# An antibody Fv against the ribonuclease 3 DRBM domain

The target is the double-stranded RNA-binding (DRBM) domain of ribonuclease 3 from Anaplasma marginale. The site lies mainly on its β-strands, with a loop and part of a helix alongside.

Target sequence: DPKTALQEWVQGRGWAMPLYKLVSKSGPEHKPVFAVEVSIQEHGNVLGTGSSKKLAEQEAAKLMLKKITE

Starting Fv: VH: EVKLVESGGDLVKPGGSLKLSCAASGFTFSDYDMSWVRQTPDKRLEWVATIRYNGNDKYYPDSVKGRFTISRDNAKNTLYLQIDSLKSEDTAIYFCARAEVLPTFDYWGQGTSVTVSS VL: DIVMTQSPATLSVTPGDRVSLSCRASQTITLRLHWYQQKSHESPRLLIKFAQNLESGIPSRFSGSGSGSDFTLSINSVEPEDVGVYYCQNAYDSTPTFGGGTKLEIK

Co-folded model of the target and the binder:
Amino acid sequence: DPKTALQEWVQGRGWAMPLYKLVSKSGPEHKPVFAVEVSIQEHGNVLGTGSSKKLAEQEAAKLMLKKITE
Amino acid sequence: EVKLVESGGDLVKPGGSLKLSCAASGFTFSDYDMSWVRQTPDKRLEWVATIRYNGNDKYYPDSVKGRFTISRDNAKNTLYLQIDSLKSEDTAIYFCARAEVLPTFDYWGQGTSVTVSS
Amino acid sequence: DIVMTQSPATLSVTPGDRVSLSCRASQTITLRLHWYQQKSHESPRLLIKFAQNLESGIPSRFSGSGSGSDFTLSINSVEPEDVGVYYCQNAYDSTPTFGGGTKLEIK
Repeated sequence: DPKTALQEWVQGRGWAMPLYKLVSKSGPEHKPVFAVEVSIQEHGNVLGTGSSKKLAEQEAAKLMLKKITE
Repeated sequence: EVKLVESGGDLVKPGGSLKLSCAASGFTFSDYDMSWVRQTPDKRLEWVATIRYNGNDKYYPDSVKGRFTISRDNAKNTLYLQIDSLKSEDTAIYFCARAEVLPTFDYWGQGTSVTVSS
Repeated sequence: DIVMTQSPATLSVTPGDRVSLSCRASQTITLRLHWYQQKSHESPRLLIKFAQNLESGIPSRFSGSGSGSDFTLSINSVEPEDVGVYYCQNAYDSTPTFGGGTKLEIK
């Protein structure tokens, strides 16, 4: 689970916990698109999208992990 | 395969009118918001119209408001742009664009050329 | 309207070079910035969504960074097929605006 992996990564480094914020919900009612921002104080932010809030958070976490581990 | 094919571009005189069409295939057309984006001869891109998936809401920049009318026929999978009171500044290639989520344009057609001669 | 300013206007490079293209917004747009590539005689192609999210099917040599009002598109090892014009797009509000483009060409 990308959210759990991100949390463990930041805890292992003593960084602030990731914070997730729903930024928008768009698209037709039967095919919504959610945009979620994940941010880590002093280490950046990224937006992920998905067909549900949960899926968008997972995408955001996955993208943040890729960003901070490069 | 998502495919967008524009047509209806032509050479017209100032003050004239044109109706552009965009035939869509490879996706459920009625699920997507659609836009027209034009590229002027200096290669700049300019958004000119958006219509929501069900056709109920339409949006335009001030530069074309009152002269351009976007419409769609979801039964025919076709997007339209009516361009009235044409000005030389409307000379451009007009692209049909699909919005994954507005204003994220994930697929574009090949474009149709409109030339307004003075 | 949000004005998007791209620099440089033209960038001439050798294959294998690492390059960076700049885009600045006239106000903060958070991460709501997209990048498009347009090759000669083609329509624009979405490369990067939300400043840093690489679109499916785009080579990993492309990356995006920045937030707020200053954004960068990077190509870590330019290939001849990357020749074209790159546009940034404001995606912050309902009136999207595009930068003037950066032309990437091979020496």

Every structure and outcome here is computed, and none rests on a binding measurement. Numbering is sequential along each chain; antibody residues are marked VH or VL, and unmarked residues are the target's.

In the starting model, VH meets the target loop at Pro28, His30 and Lys31, and the strands at Ser26 and Val33. VL covers the strand from Asn45 to Thr49 and reaches Val23 and the helical Lys67. Each step is made on, and compared with, the best design so far.

## The VH loops and CDR-L2

Step 1 is VH p.Arg52Tyr/p.Tyr53Leu, in CDR-H2, where the arginine grazes target Gly27 and the tyrosine rests on Pro28. Predicted affinity falls sharply. No reliable pose emerges, so any explanation is tentative, but aromatic rings stack well on proline and leucine may be a poor substitute.

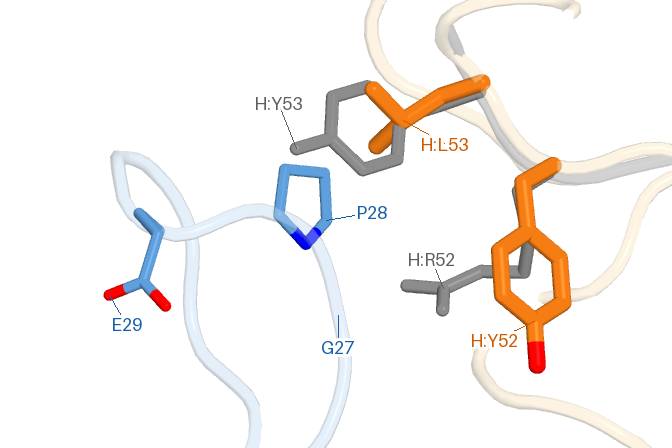
VH p.Arg52Tyr/p.Tyr53Leu laid onto the earlier pose, with old side chains gray, new ones orange, and target Gly27, Pro28 and Glu29 blue. Throughout, dashed lines are the polar contacts of just the one model drawn; the text follows the consensus of the predictions, so the two can differ.

Step 2 is VH p.Val101His/VL p.Gln52Tyr. The CDR-H3 valine lies against target Ser26 and Val33, while the CDR-L2 glutamine touches Val46 and hydrogen-bonds to Lys67 and the Asn45 backbone. The pair is predicted to be highly deleterious, and the complex cannot be modelled with confidence. Glutamine's amide can donate and accept hydrogen bonds at once, in a geometry that tyrosine probably cannot copy; histidine may also fit poorly in the valine's place.

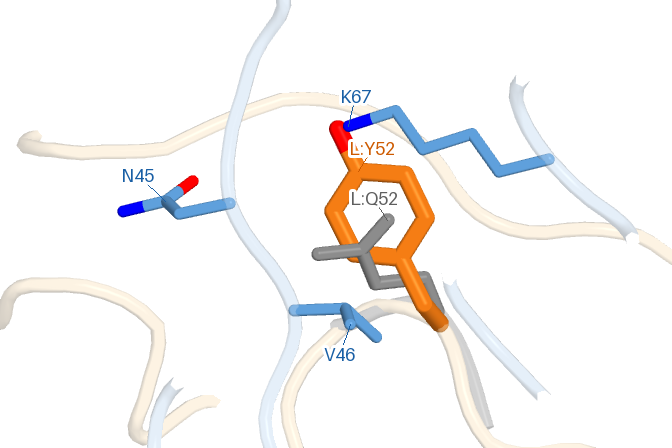
VL p.Gln52Tyr laid onto the earlier pose, beside target Asn45, Val46 and Lys67.

Step 3, VL p.Gln52Trp/p.Asn53Ile, changes the same glutamine and its neighbour, which hydrogen-bonds to the backbone of target Leu47. This is a much poorer predicted binder, with an uncertain pose. Exposed strand backbone needs polar partners, and two bulky hydrophobic replacements would plausibly leave it unsatisfied.

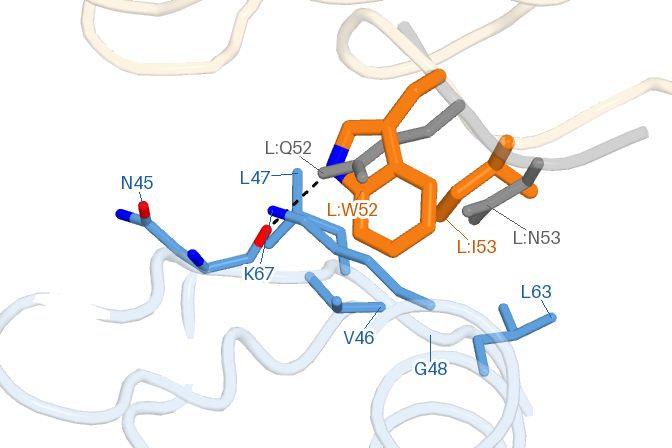
VL p.Gln52Trp/p.Asn53Ile with target Asn45 to Gly48, Leu63 and Lys67.

Step 4 is VH p.Asp31Met/VL p.Gln52Leu. The CDR-H1 aspartate lies against target His30 and Lys31, hydrogen-bonding to the first and forming a salt bridge with the second; the glutamine still links Asn45 and Lys67. The replacements are predicted to be severely damaging, and no dependable model results. Neither new side chain could maintain those polar interactions, though their costs cannot be separated.

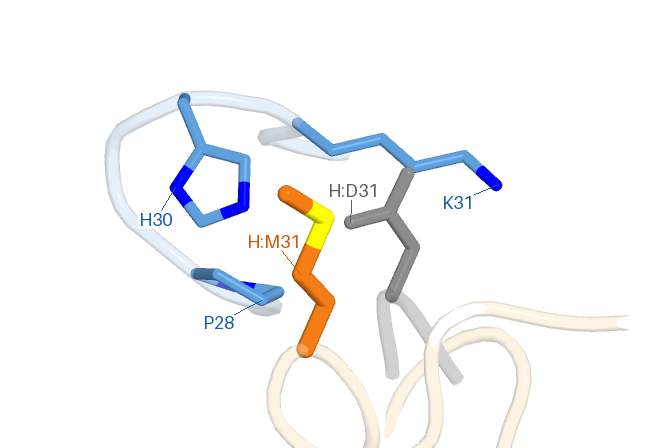
VH p.Asp31Met beside target Pro28, His30 and Lys31.

## The VL rim and CDR-H2

Step 5, VL p.Thr30Ser/p.Tyr92Ser, alters CDR-L1 and CDR-L3 residues that have no consistent contact with the target. Predicted affinity rises, and both serines are carried forward. VL Ser30 just brushes target Glu37, and VL Ser92 finds no lasting partner, so the contacts do little to explain the gain.

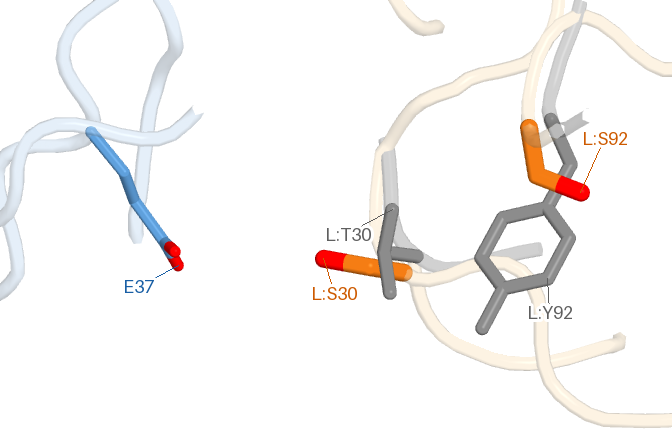
VL p.Thr30Ser/p.Tyr92Ser, shown with target Glu37.

Step 6 is VH p.Tyr53Leu/VL p.Asn53Ser. The tyrosine now leans on target Pro28 and His30, and the asparagine holds the Leu47 backbone. The result is a far poorer predicted binder that cannot be placed reliably. Leucine lacks the ring's flat face, and serine, although polar, may be too short for the backbone bond.

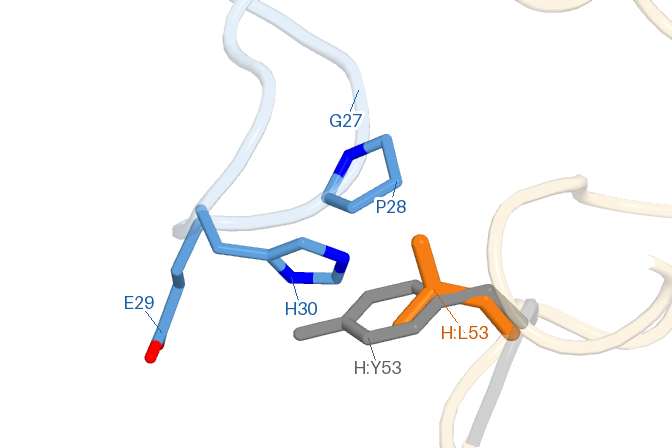
VH p.Tyr53Leu laid onto the earlier pose, beside target Gly27 to His30.

Step 7, VH p.Arg52Gln/p.Tyr53Leu, replaces that tyrosine along with the arginine, which at this stage hydrogen-bonds to the backbone of target Gly27. Predicted affinity falls steeply. VH Leu53 contacts Gly27 and Pro28, but VH Gln52 is disengaged. VH Asp31 trades its packing against Lys31 for Pro28, and VL Ser30 gains a hydrogen bond to Glu37. Every variant with this leucine fares badly, which suggests that the tyrosine matters, although it is never replaced alone.

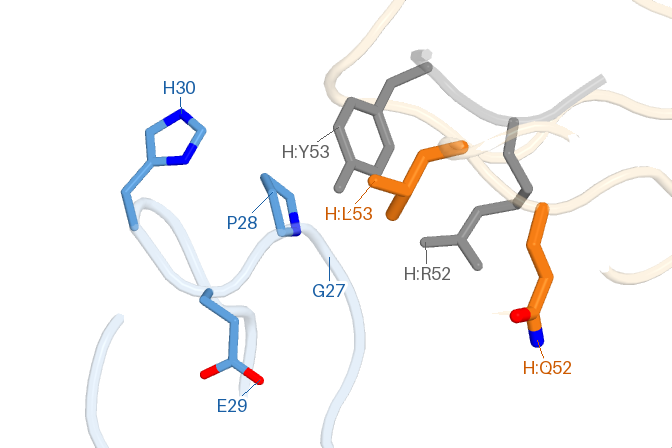
VH p.Arg52Gln/p.Tyr53Leu beside the target loop from Gly27 to His30.

## The strand face and its surroundings

Step 8 is VH p.Tyr53Trp/VL p.Arg32Phe, involving the tyrosine over target Pro28 and His30 and a CDR-L1 arginine that hydrogen-bonds to the Val23 backbone. It is predicted to be strongly deleterious, and the pose is unresolved. Phenylalanine cannot supply the arginine's bond, and tryptophan may be too large for the loop; either could be responsible.

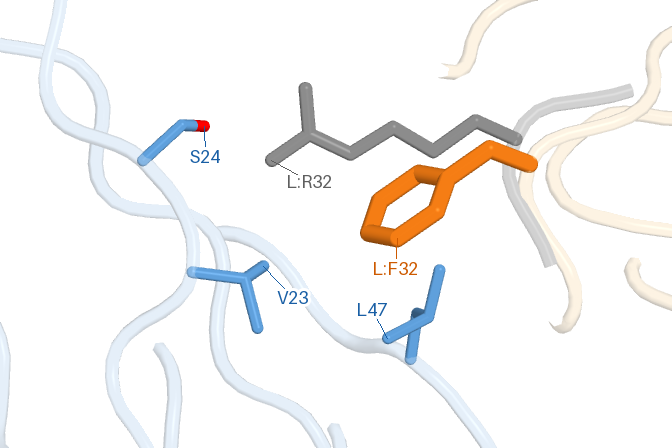
VL p.Arg32Phe with target Val23, Ser24 and Leu47.

In step 9, VL p.Leu31Ile/p.Phe50Met, the original leucine lies along target Asn45, Val46 and Leu47, and the phenylalanine covers Leu47 and Thr49. Predicted affinity falls a long way, leaving no trustworthy pose. Since both replacements remain hydrophobic, shape probably matters here: isoleucine branches closer to the backbone, and methionine exchanges a rigid ring for a flexible chain.

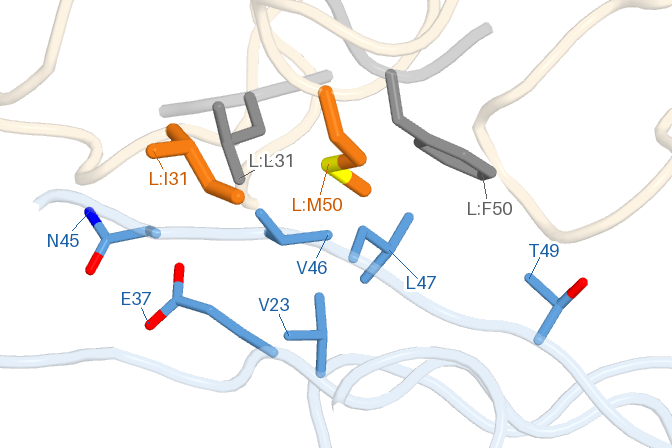
VL p.Leu31Ile/p.Phe50Met with target Val23, Glu37, Asn45 to Leu47, and Thr49.

Step 10, VH p.Asn54Asp/VL p.Ser94Asp, puts acids at CDR-H2 and CDR-L3 positions with no regular target partner. The pair is predicted to be beneficial and joins the best design so far. Neither aspartate makes a steady contact, but VH Asp31 gains packing with Pro28, VH Leu102 with Ser24, and VH Tyr53 with Gly27 in place of His30. Negative charge may suit this lysine-rich site at a distance, or the loops may settle differently.

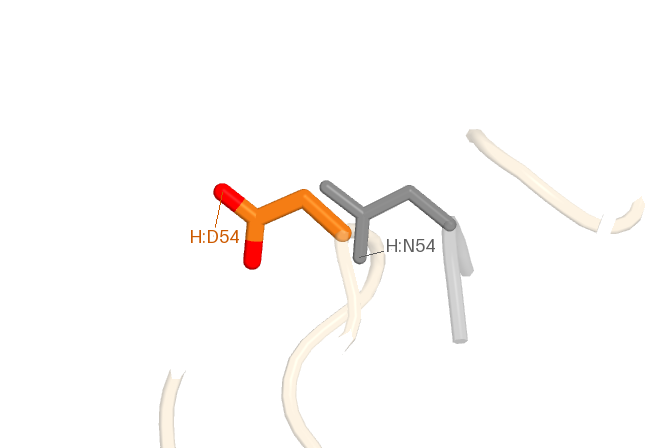
VH p.Asn54Asp, with no target residue near enough to draw.

Step 11 is VL p.Leu31Phe/p.Gln52Gly, replacing the leucine along target Asn45 to Leu47 and the glutamine bonded to Asn45 and Lys67. The variant is a much poorer predicted binder. Phenylalanine keeps the leucine's contacts and adds Glu37, but glycine holds nothing. Also lost are the packing of VL Phe50 on Thr49 and of VH Leu102 on Ser24, and a hydrogen bond from framework VL Ser67 to Asn45. The extra bulk apparently cannot make up for these losses.

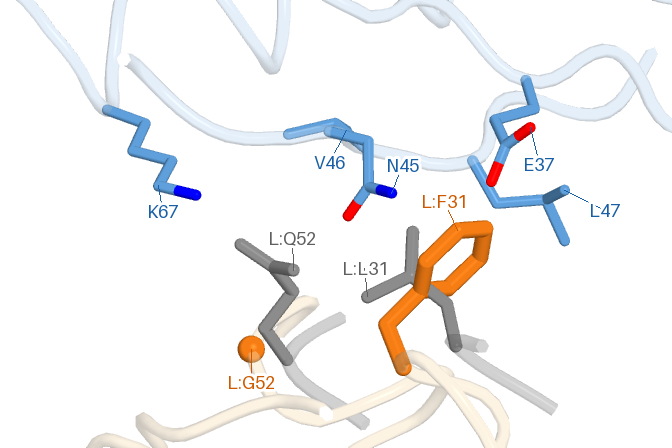
VL p.Leu31Phe/p.Gln52Gly with target Glu37, Asn45 to Leu47, and Lys67.

## CDR-H3 and the flanking contacts

Step 12 is VH p.Asp31Tyr/p.Glu100Trp. The aspartate touches target Pro28 and Lys31 and hydrogen-bonds to His30, while the glutamate only skims Val33. The change is predicted to be neutral and is not kept. Tyrosine lies against Pro28, His30 and Lys31, and tryptophan against Val33 and Thr49, so added packing may roughly offset the lost hydrogen bond and charges.

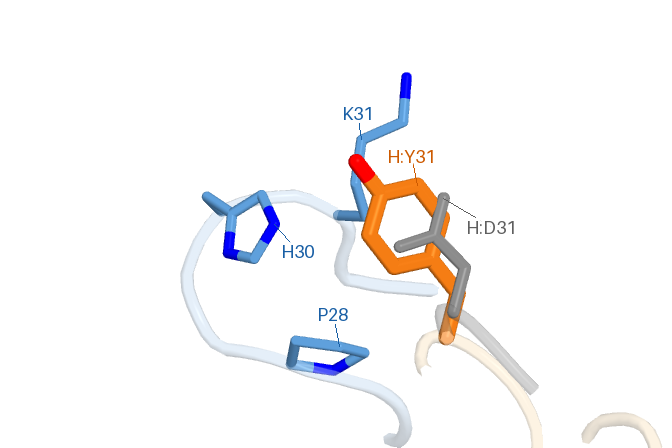
VH p.Asp31Tyr beside target Pro28, His30 and Lys31.

Step 13, VL p.Arg32Leu/p.Gln52Asp, replaces an arginine now only marginally touching target Val23, and the glutamine linking Asn45 and Lys67. Predicted affinity falls heavily. Leucine finds Ala35 and Leu47, but aspartate makes no stable contact, and VL Asn53 loses its bond to the Leu47 backbone. Although an acid might seem suited to Lys67, aspartate is shorter than glutamine and cannot donate to a backbone carbonyl, which may loosen this edge.

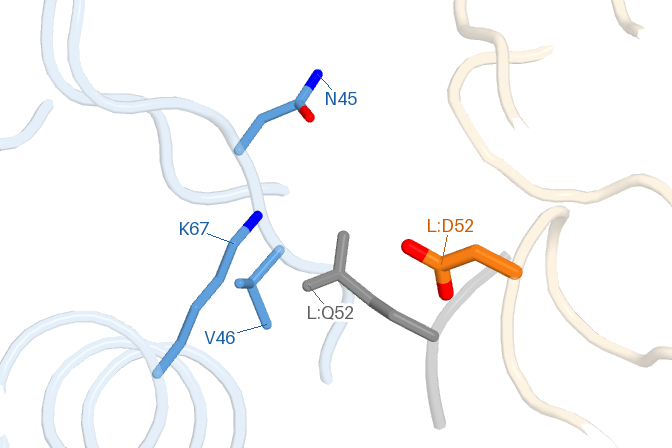
VL p.Gln52Asp with target Asn45, Val46 and Lys67.

Step 14 is VH p.Arg52Lys/p.Pro103Asn; neither original residue steadily touches the target in the best design so far. This is a better predicted binder, and both replacements are kept. The new residues also stay clear, but VH Val101 picks up Ser24 and Ala35 and recovers Ser26. Removing the proline may let CDR-H3 settle onto the strands, though the lysine could contribute too.

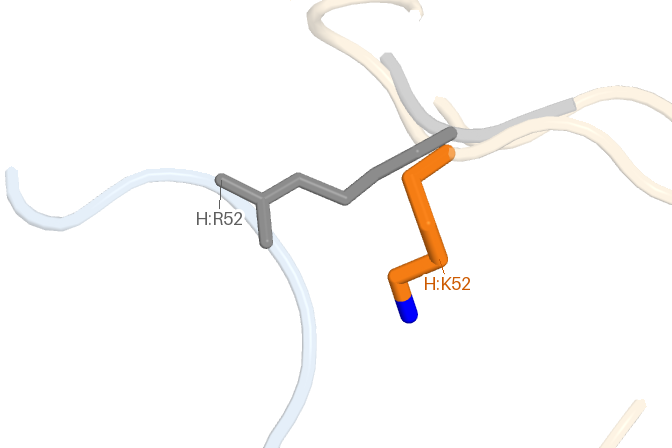
VH p.Arg52Lys, with no target residue within drawing distance.

Step 15, VH p.Asp31Gly/VL p.Leu31Glu, changes the aspartate at target Pro28, His30 and Lys31 and the leucine along Asn45 to Leu47. It is predicted to be very damaging. Glycine scarcely reaches Gly27 and Pro28, while glutamate touches Leu47 and sits against the like-charged Glu37; VL Ser67 loses its bond to Asn45. Repulsion and reduced packing probably both count.

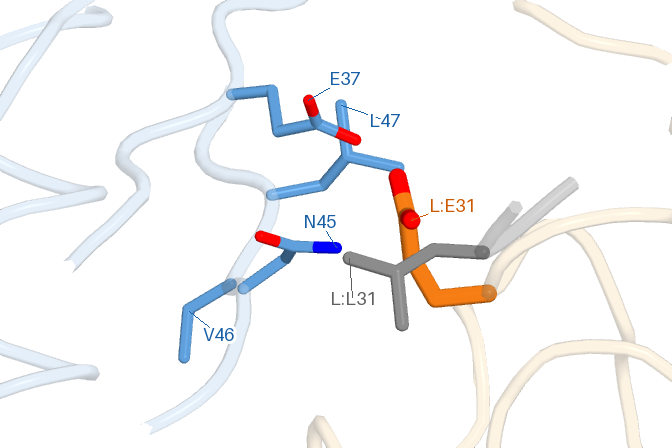
VL p.Leu31Glu with target Glu37 and Asn45 to Leu47.

Step 16 is VH p.Leu102Ser/VL p.Leu31Arg. The VH leucine covers target Val23 and Ser24, and the VL leucine Asn45 to Leu47. Predicted affinity falls markedly, and the Fv takes a different pose. The serine makes a backbone hydrogen bond with Glu29, and the arginine has no persistent partner. Losing both hydrophobic contacts plausibly destabilises the earlier orientation.

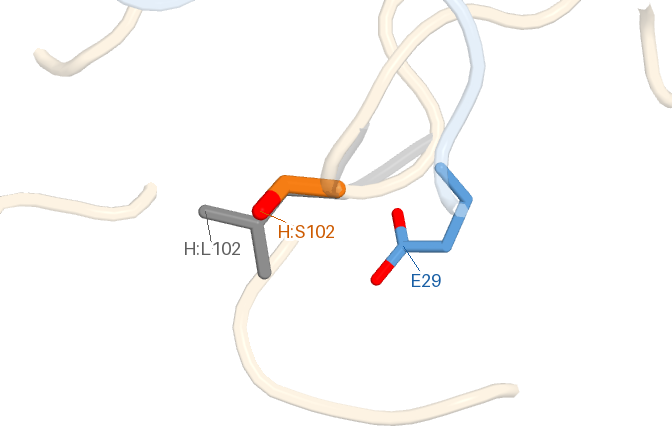
VH p.Leu102Ser near target Glu29, with the old binder laid onto the new pose.

## What the site asks of a binder

The overall best design comes from step 14 and is a far better predicted binder than the start, with a confidently modelled interface. It carries VH p.Arg52Lys/p.Asn54Asp/p.Pro103Asn and VL p.Thr30Ser/p.Tyr92Ser/p.Ser94Asp.

Final Fv: VH: EVKLVESGGDLVKPGGSLKLSCAASGFTFSDYDMSWVRQTPDKRLEWVATIKYDGNDKYYPDSVKGRFTISRDNAKNTLYLQIDSLKSEDTAIYFCARAEVLNTFDYWGQGTSVTVSS VL: DIVMTQSPATLSVTPGDRVSLSCRASQTISLRLHWYQQKSHESPRLLIKFAQNLESGIPSRFSGSGSGSDFTLSINSVEPEDVGVYYCQNASDDTPTFGGGTKLEIK

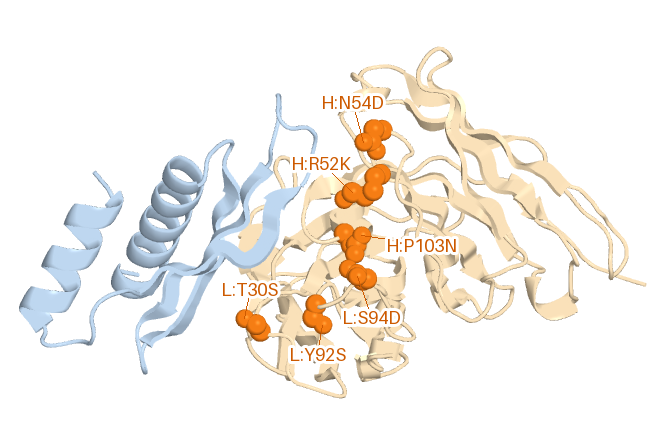
The final complex, with the target pale blue, the binder pale orange, and side chains that differ from the start as orange spheres.

Because replacements come in pairs, preferences at single positions are inferences. On the strands, the predictions favor hydrophobic side chains of the original shapes: VL Leu31 and VL Phe50 around target Leu47, VH Val101 over Val33 and Ala35, and VH Leu102 on Val23 and Ser24. They favor amides at VL Gln52 and VL Asn53, which satisfy the Asn45 and Leu47 backbone and Lys67, supported by VL Ser67. At the target loop they favor VH Tyr53 on Pro28 and VH Asp31 at His30, though tyrosine is tolerated in place of that aspartate alongside VH Trp100. VL Arg32 remains on Val23 despite the nearby like charge of Lys21.

The predictions argue against removing the CDR-L2 amides, reshaping the hydrophobic contacts, or placing a charge at VL position 31. They favor keeping the contact residues and adjusting the surrounding loop positions, where all the predicted gains arise.